# Mutating a minibinder against a Bdellovibrionota DUF4258 protein

The target, a DUF4258 domain-containing protein from Bdellovibrionota: MKRREYTVDLTVNDIKITKVIVDPHYEEKHSASIDDELILNLVKFLDGNLFEADAVKEPYSYYVTEEISLDERRYKLVWLLEDDQIYIGVINAYRS

The starting minibinder, 63 residues long: PDYDETKKERKVFEELKKRFLKMMASGKPDLIGFVNQSVDYILGQGDSMDFFKYAMKVILALN

Here is the predicted structure of the unmutated complex.
């Protein structure tokens, strides 16, 4: 399983985020409706916002963001931040 | 009321707790893998994203 990396320029939780790492796990069940391009567009909705972690286990903070509206559809994004890192990890994405 | 749904949620929660504790006792715990498998398991059981959030908040705090 190879994780894919993308360069971005976002600010999330007051952290300058320069990289998104996408876990290909979502492709096991969702490849017909979700791809990396869509995921990156969902991640852009996080830009400029502050989020409280839904769960924490060092070194990771885990987040669920629901009701992301893109292209006449709603999505859910499961993502993480790692302590002292400048990337967003995408765990999975779902169409509502 | 939703007695059968509450009982099912308790079973799902206890299974995930069991999996977490077993994973943490192993020589090579994989937190990201556990969370990935947990979200798939919970949604596959027909449970909500709110239940996933609750379950992870409680279970990941165990140790």
């Amino acid at each position: 399983m190879k994780r894919r990396e993308y360069t971005v320029d976002l600010t999330v939780n007051d952290i300058k985020i320069t990289k998104v790492i996408v876990d290909p796990h979502y492709e096991e069940k969702h490849s017909a409706s979700i791809d990396d391009e869509l995921i990156l567009n969902l991640v852009k909705f996080l830009d400029g916002n502050l989020f409280e972690a839904d769960a924490v286990k060092e070194p990771y903070s885990y987040y669920v963001t629901e009701e992301i509206s893109l292209d006449e559809r709603r999505y859910k994004l499961v993502w993480l931040l790692e302590d002292d890192q400048i990337y967003i990890g995408v765990i999975n994405a779902y169409r509502s | 009321p939703d007695y059968d749904e509450t009982k099912k949620e308790r079973k799902v929660f206890e299974e995930l707790k069991k999996r977490f504790l077993k994973m943490m006792a192993s020589g090579k715990p994989d937190l990201i893998g556990f969370v990935n498998q947990s979200v798939d398991y919970i949604l596959g059981q027909g449970d909500s994203m709110d239940f996933f959030k609750y379950a992870m908040k409680v279970i990941l705090a165990l140790n």

The site lay mostly on the target's strands, where Y60, Y62, V64, V78, L80, I91 and Y94 offered aromatic and aliphatic surface alongside the charged D54, K57, E66 and K76. The target's helical residues H25 and K29 also belonged to it.

The starting binder met this surface mainly with its second and third helices. Helix 2 supplied L31, I32, V35, N36, V39, D40 and L43, while helix 3 supplied M49, F52, K53 and L60. Binder K53 formed a salt bridge with target E66, and the backbone of binder L62 hydrogen-bonded to target K57.

All structures and binding changes described here were predicted by computation, and none was checked by experiment. Each design added a mutation to the incumbent, the best design up to that point, and was compared with it.

## Design 1: F52Y

F52Y was predicted to be strongly deleterious, and the starting design remained the incumbent. In helix 3, F52 had rested against target V64 and V78, whereas the mutant could not be placed reliably on the target. Tyrosine adds only a hydroxyl, but valine side chains offer it no hydrogen bond, so crowding or burial of a polar group may have been responsible.

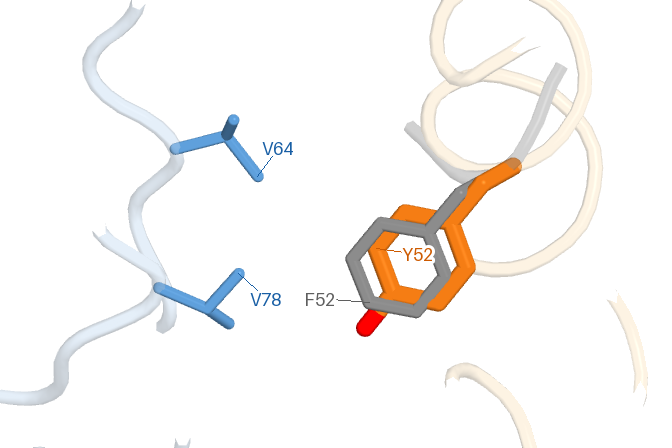
F52Y laid onto the earlier design's pose, with the old side chain in gray, the new one in orange and target V64 and V78 in blue. Dashes in these pictures mark polar contacts in a single prediction; the text follows the consensus of the predictions, so the two can differ.

## Design 2: Q37R

With Q37R, the binder was predicted to bind more tightly, and this design became the incumbent. Neither glutamine nor arginine at this helix 2 position kept a consistent contact with the target, so the contacts did not explain the gain. Arginine suits helices and adds positive charge, either of which might have acted indirectly.

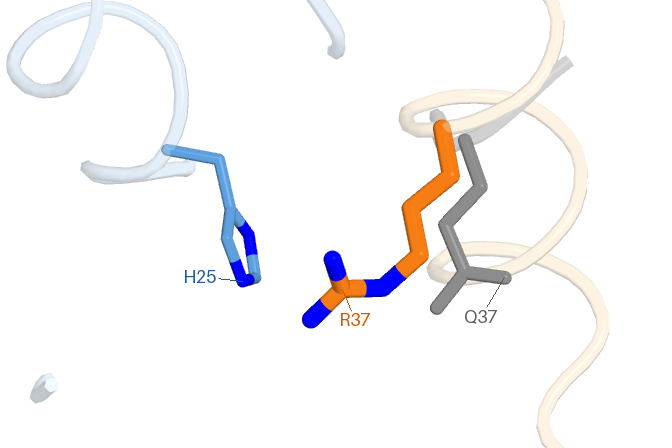
Q37R in the binder, shown with target H25.

## Design 3: I32M

I32M was expected to hurt binding badly and was discarded. Early in helix 2, I32 had nestled against target Y60 and L80, but with methionine no dependable model of the complex emerged. Both residues are hydrophobic, which suggests that shape mattered: a long, flexible chain may have fitted poorly where a more compact one had sat.

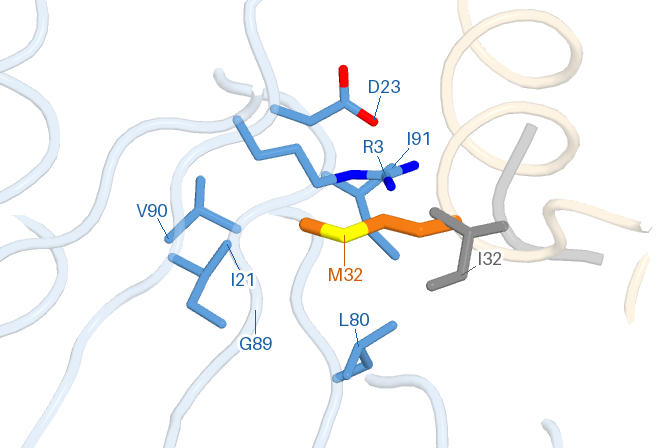
I32M among target residues including I21, D23, L80 and I91.

## Design 4: M49Y

The mutation M49Y was predicted to destabilize the complex severely, leaving the incumbent in place. From helix 3, M49 had reached target V64, E66, K76 and Y94. The mutant's binding position was uncertain. Methionine can bend around its neighbours, and a broad, rigid ring probably could not follow the same uneven surface.

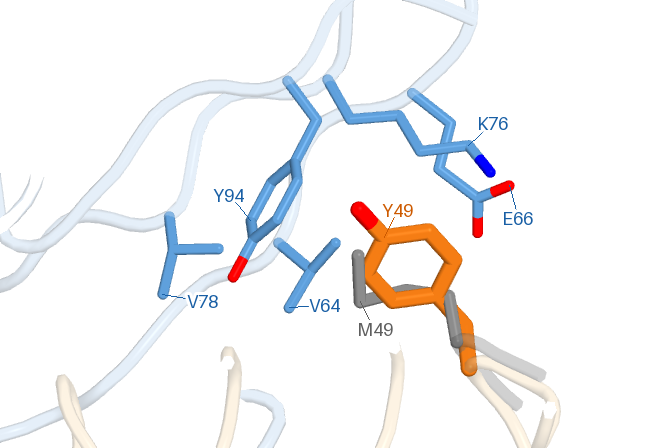
M49Y with target V64, E66, K76, V78 and Y94.

## Design 5: D40S

The D40S design was predicted to bind far more weakly and was dropped. In the incumbent, D40 on helix 2 hydrogen-bonded to target N92 and Y94, while the serine variant found no convincing bound arrangement. Serine can form hydrogen bonds too, but it is shorter and uncharged, and it may have been unable to bridge these partners.

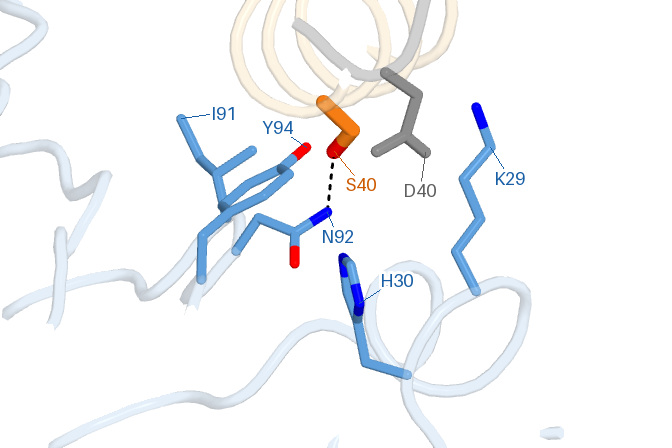
D40S with target K29, H30, I91, N92 and Y94.

## Design 6: D40T

D40T was likewise predicted to be highly deleterious and was not kept. Again, the aspartate's bonds to target N92 and Y94 gave way to a complex too uncertain to interpret. Taken together, serine and threonine suggested that a small hydroxyl side chain could not replace the reach or charge of the carboxylate.

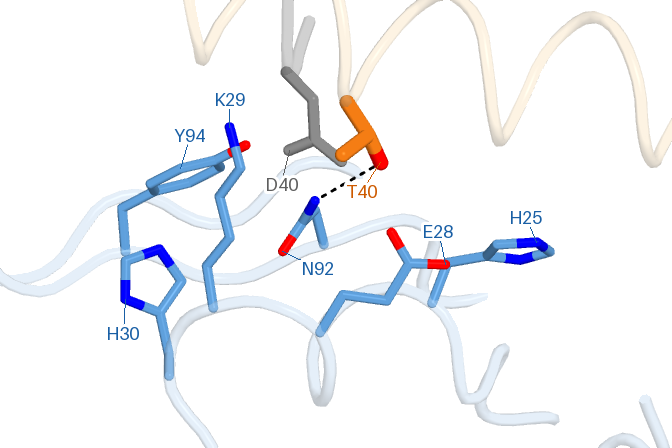
D40T with target residues including H25, K29, N92 and Y94.

## Design 7: E5M

E5M was expected to help, and it joined Q37R in the incumbent. Position 5 lay in a loop near the binder's N-terminus and had no lasting contact with the target before or after. Removing a charge from this acidic stretch might have affected the binder's own structure, but the interface offered no direct explanation.

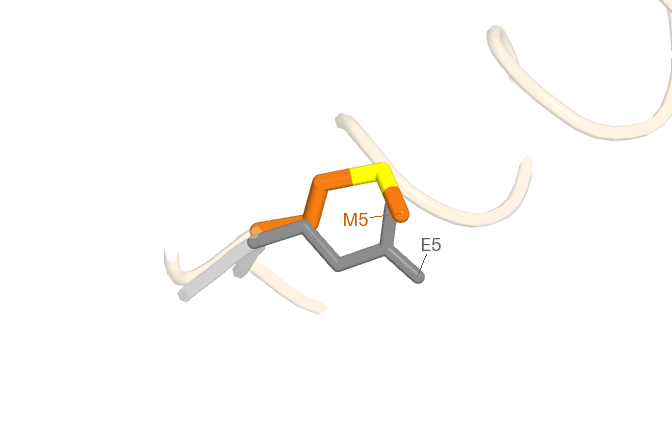
E5M in the binder, with no target residue near enough to be drawn.

## Design 8: N63Q

N63Q was predicted to be neutral, so the incumbent kept its asparagine. Either amide at the binder's last position only grazed target K57. The backbone hydrogen bonds from binder L60 and L62 to that lysine disappeared without an evident penalty, which hinted that these bonds near the chain end contributed little.

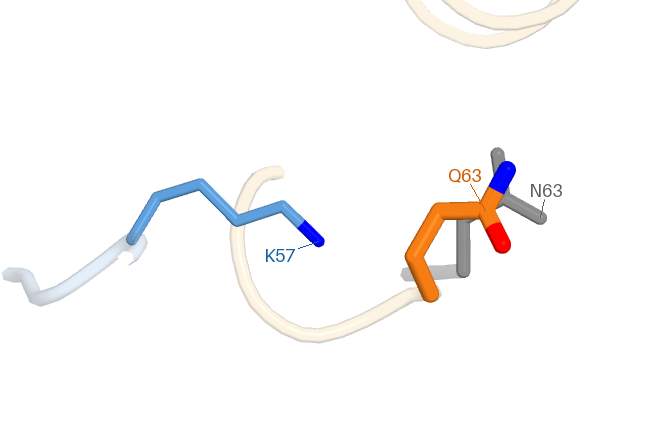
N63Q beside target K57.

## Design 9: L43A

With L43A, the binder was predicted to bind more weakly, and the mutation was rejected. Alanine at this helix 2 position still touched target Y94, as leucine had, but binder M49 lost its contact with the same tyrosine. A methyl group covers much less of an aromatic ring than leucine does, so the surviving contact was probably worth less.

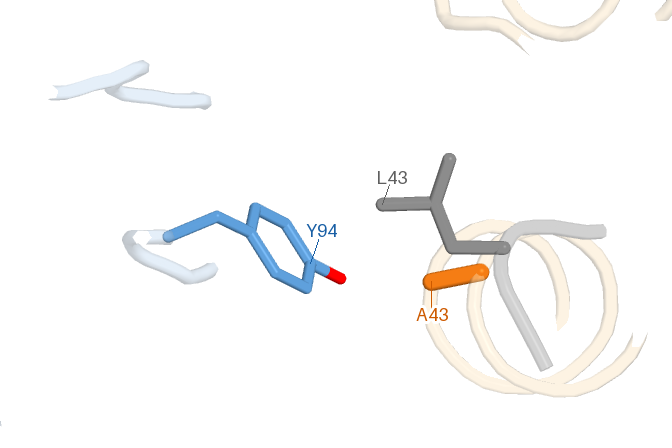
L43A beside target Y94.

## Design 10: V35M

V35M was predicted to destabilize the complex greatly and was not carried forward. Like valine, methionine lay against target Y62 and I91 from helix 2. Elsewhere, binder I32 picked up target R3, while binder F52 parted from target V78. Those shifts suggested that the longer side chain was accommodated by disturbing the seating of both helices.

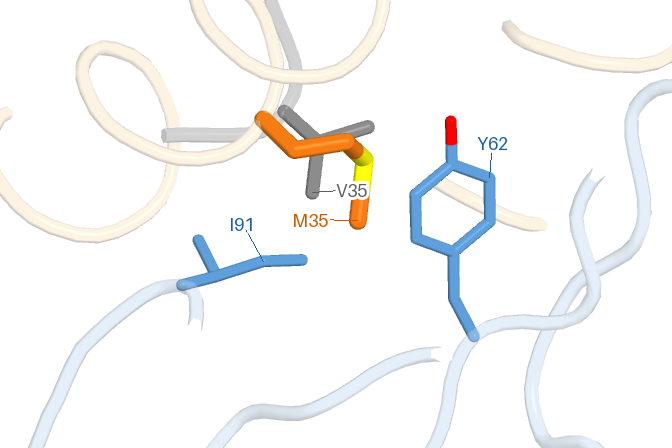
V35M with target Y62 and I91.

## Design 11: V39A

Much weaker binding was predicted for V39A, and the incumbent stood. Alanine preserved this helix 2 position's contact with target Y94 and added a backbone hydrogen bond to it. Binder N36 and D40 also gained hydrogen bonds to target H25, although binder M49 lost touch with target Y94. The new polar contacts apparently could not repay the loss of nonpolar bulk against the tyrosine.

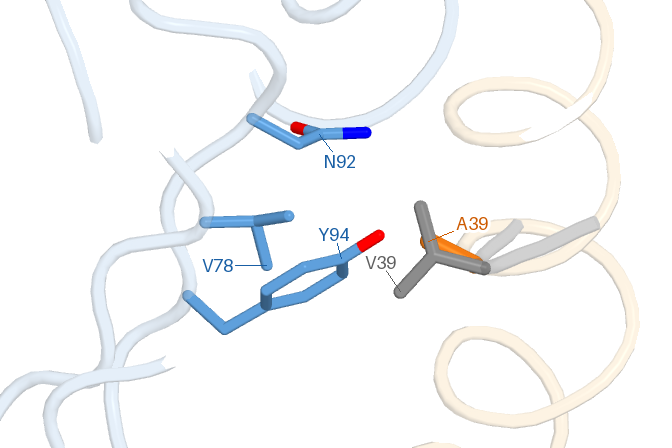
V39A with target V78, N92 and Y94.

## Design 12: L60M

L60M was expected to hurt and was set aside. Methionine in helix 3 retained leucine's packing against target K57 and Y62, but the backbone hydrogen bond to that lysine was lost, as was the contact between binder F52 and target V78. Because N63Q had shed the same bond without a predicted cost, altered packing seemed the likelier cause.

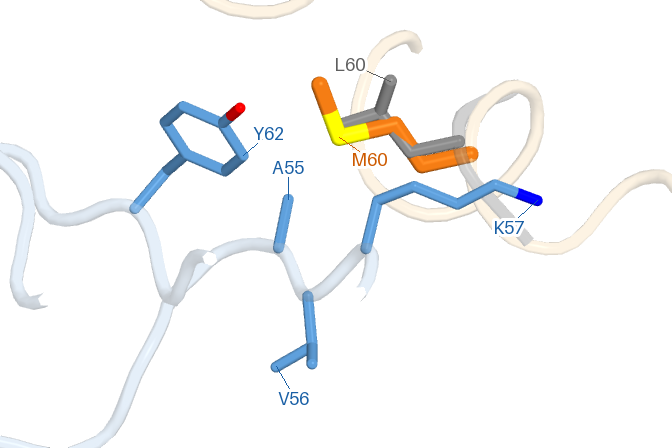
L60M with target A55, V56, K57 and Y62.

## Design 13: F20L

The F20L design was predicted to bind far more weakly and did not replace the incumbent. In helix 1, F20 had only brushed target K57, and leucine made no persistent target contact. Binder N36 gained a hydrogen bond to target N92. These small changes did not account for so large an effect; perhaps the aromatic ring had supported the binder's own fold.

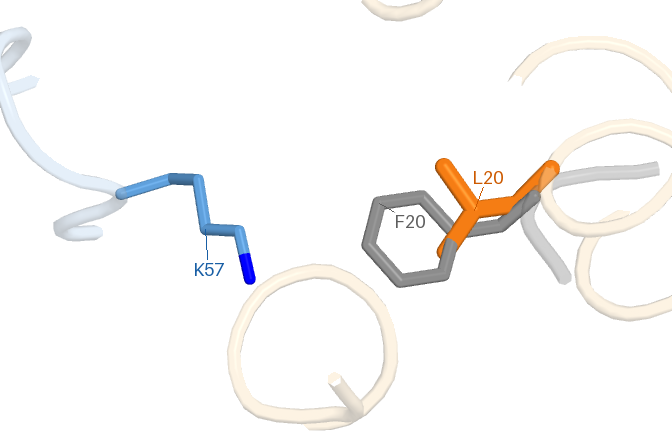
F20L shown with target K57.

## Design 14: K57T

K57T, at the binder's own lysine in helix 3, was predicted to be strongly deleterious and was discarded. The lysine had made only glancing contact with target D54 and A55, whereas threonine hydrogen-bonded to the backbone of D54. Binder K53 gained a salt bridge to that aspartate and binder N36 bonded to target N92, but binder F52 lost target V78. The lost packing, or threonine's poorer fit to a helix, may have outweighed the polar gains.

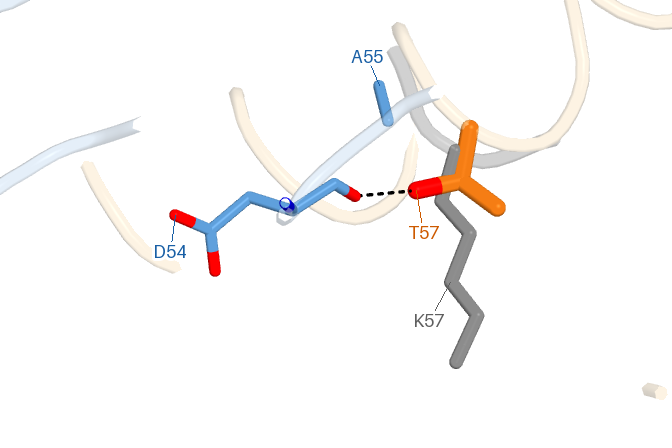
Binder mutation K57T with target D54 and A55.

## Design 15: V35T

V35T was expected to hurt greatly, so valine stayed. Threonine still met target Y62 and I91. Binder I32 gained contact with target R3 and binder N36 hydrogen-bonded to target H25 and N92, while binder F52 again left target V78. Threonine is nearly valine's shape but has a hydroxyl in place of a methyl. Read with V35M, this implied that the position needed both compactness and nonpolar character.

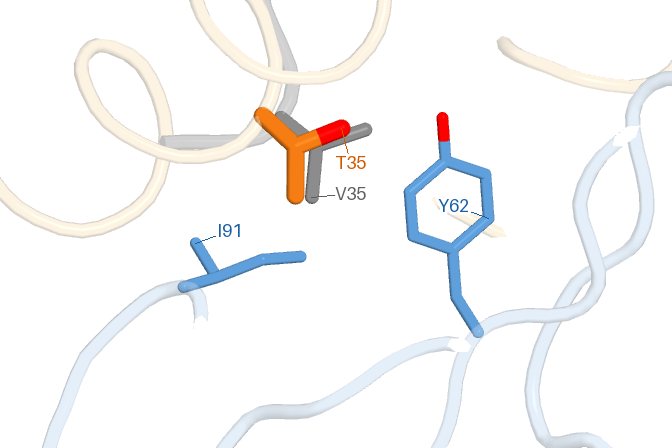
V35T with target Y62 and I91.

## Design 16: I32P

I32P was predicted to stabilize the complex and entered the incumbent alongside E5M and Q37R. Proline kept isoleucine's contacts with target Y60 and L80, while binder N36 traded a hydrogen bond to the backbone of target I91 for one to target N92. That new bond had also appeared in rejected designs, so it was unlikely to be the whole explanation. Proline is often tolerated near the start of a helix, and its compact ring may have steadied the backbone while fitting where methionine had not.

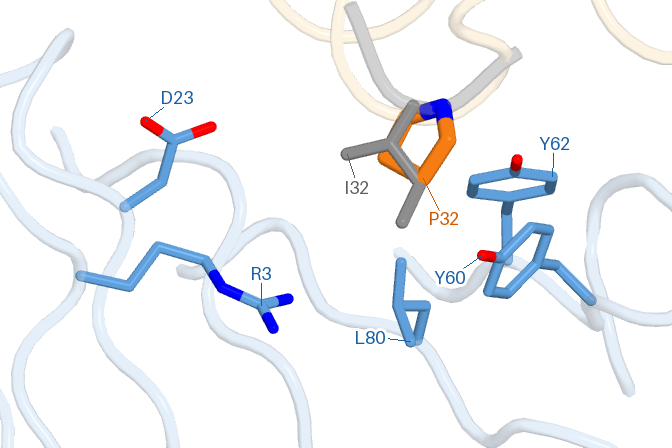
I32P with target R3, D23, Y60, Y62 and L80.

## Design 17: K18E

K18E left predicted binding essentially unchanged and was not adopted. Neither residue at this helix 1 position engaged the target consistently, which probably explained why even a reversal of charge was tolerated.

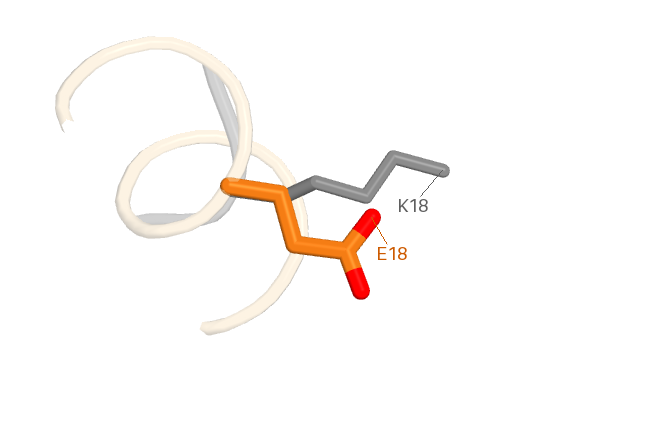
K18E in the binder, with no target residue close enough to appear.

## Design 18: F20Y

F20Y was predicted to be neutral, and the incumbent was retained. Tyrosine turned phenylalanine's faint contact with target K57 into a hydrogen bond, though such a bond may gain little when it replaces bonds to water. The contrast with F20L suggested that the aromatic ring was what mattered here.

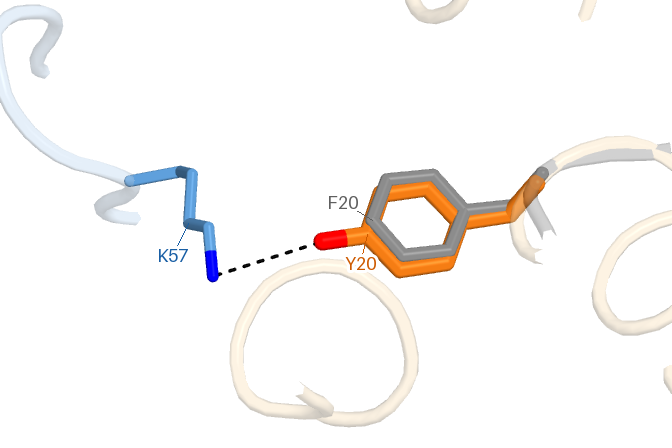
F20Y beside target K57.

## The final design: E5M/I32P/Q37R

The best design overall carried E5M/I32P/Q37R: PDYDMTKKERKVFEELKKRFLKMMASGKPDLPGFVNRSVDYILGQGDSMDFFKYAMKVILALN

It was predicted to bind much more tightly than the starting design, and its interface was modelled with confidence. Of its mutations, only I32P sat in steady contact with the target.

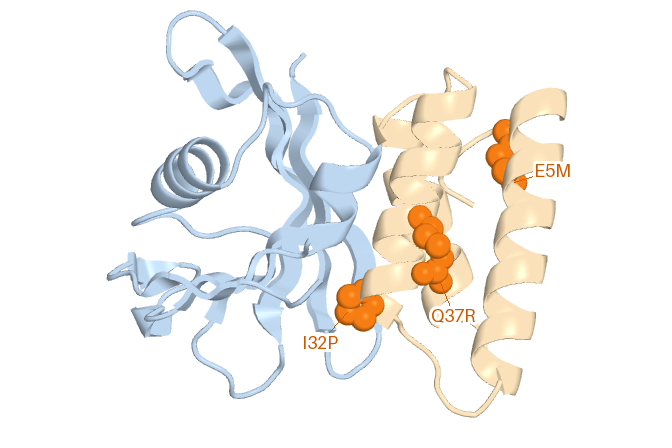
The whole final complex, with the target in pale blue, the binder in pale orange and the side chains of E5M/I32P/Q37R as orange spheres.

## What this target wants from a binder

The predictions favored closely fitted nonpolar side chains against the target's strands. On binder helix 2, that meant proline at 32 against target Y60 and L80, valine at 35 against target Y62 and I91, and the bulk of V39 and L43 against target Y94. On helix 3, it meant flexible methionine at 49 across target V64, E66 and K76, phenylalanine at 52 on target V64 and V78, and leucine at 60 against target K57 and Y62.

Polar contacts accompanied this packing. Binder N36 bonded to target N92 and binder K53 paired with target E66, although neither position was mutated. Aspartate was favored over serine or threonine at binder position 40, even though its hydrogen bonds were not among the final contacts. Outside the main interface, the predictions favored an aromatic residue at binder position 20 and, for unclear reasons, methionine at 5 and arginine at 37.

The binder changes to avoid, according to the predictions, were methionine at 32, 35 or 60, alanine at 39 or 43, tyrosine at 49 or 52, threonine at 35 or 57, and leucine at 20. Extra hydrogen bonds did not rescue designs that gave up packing, so the predictions favored preserving the hydrophobic fit before adding polar contacts.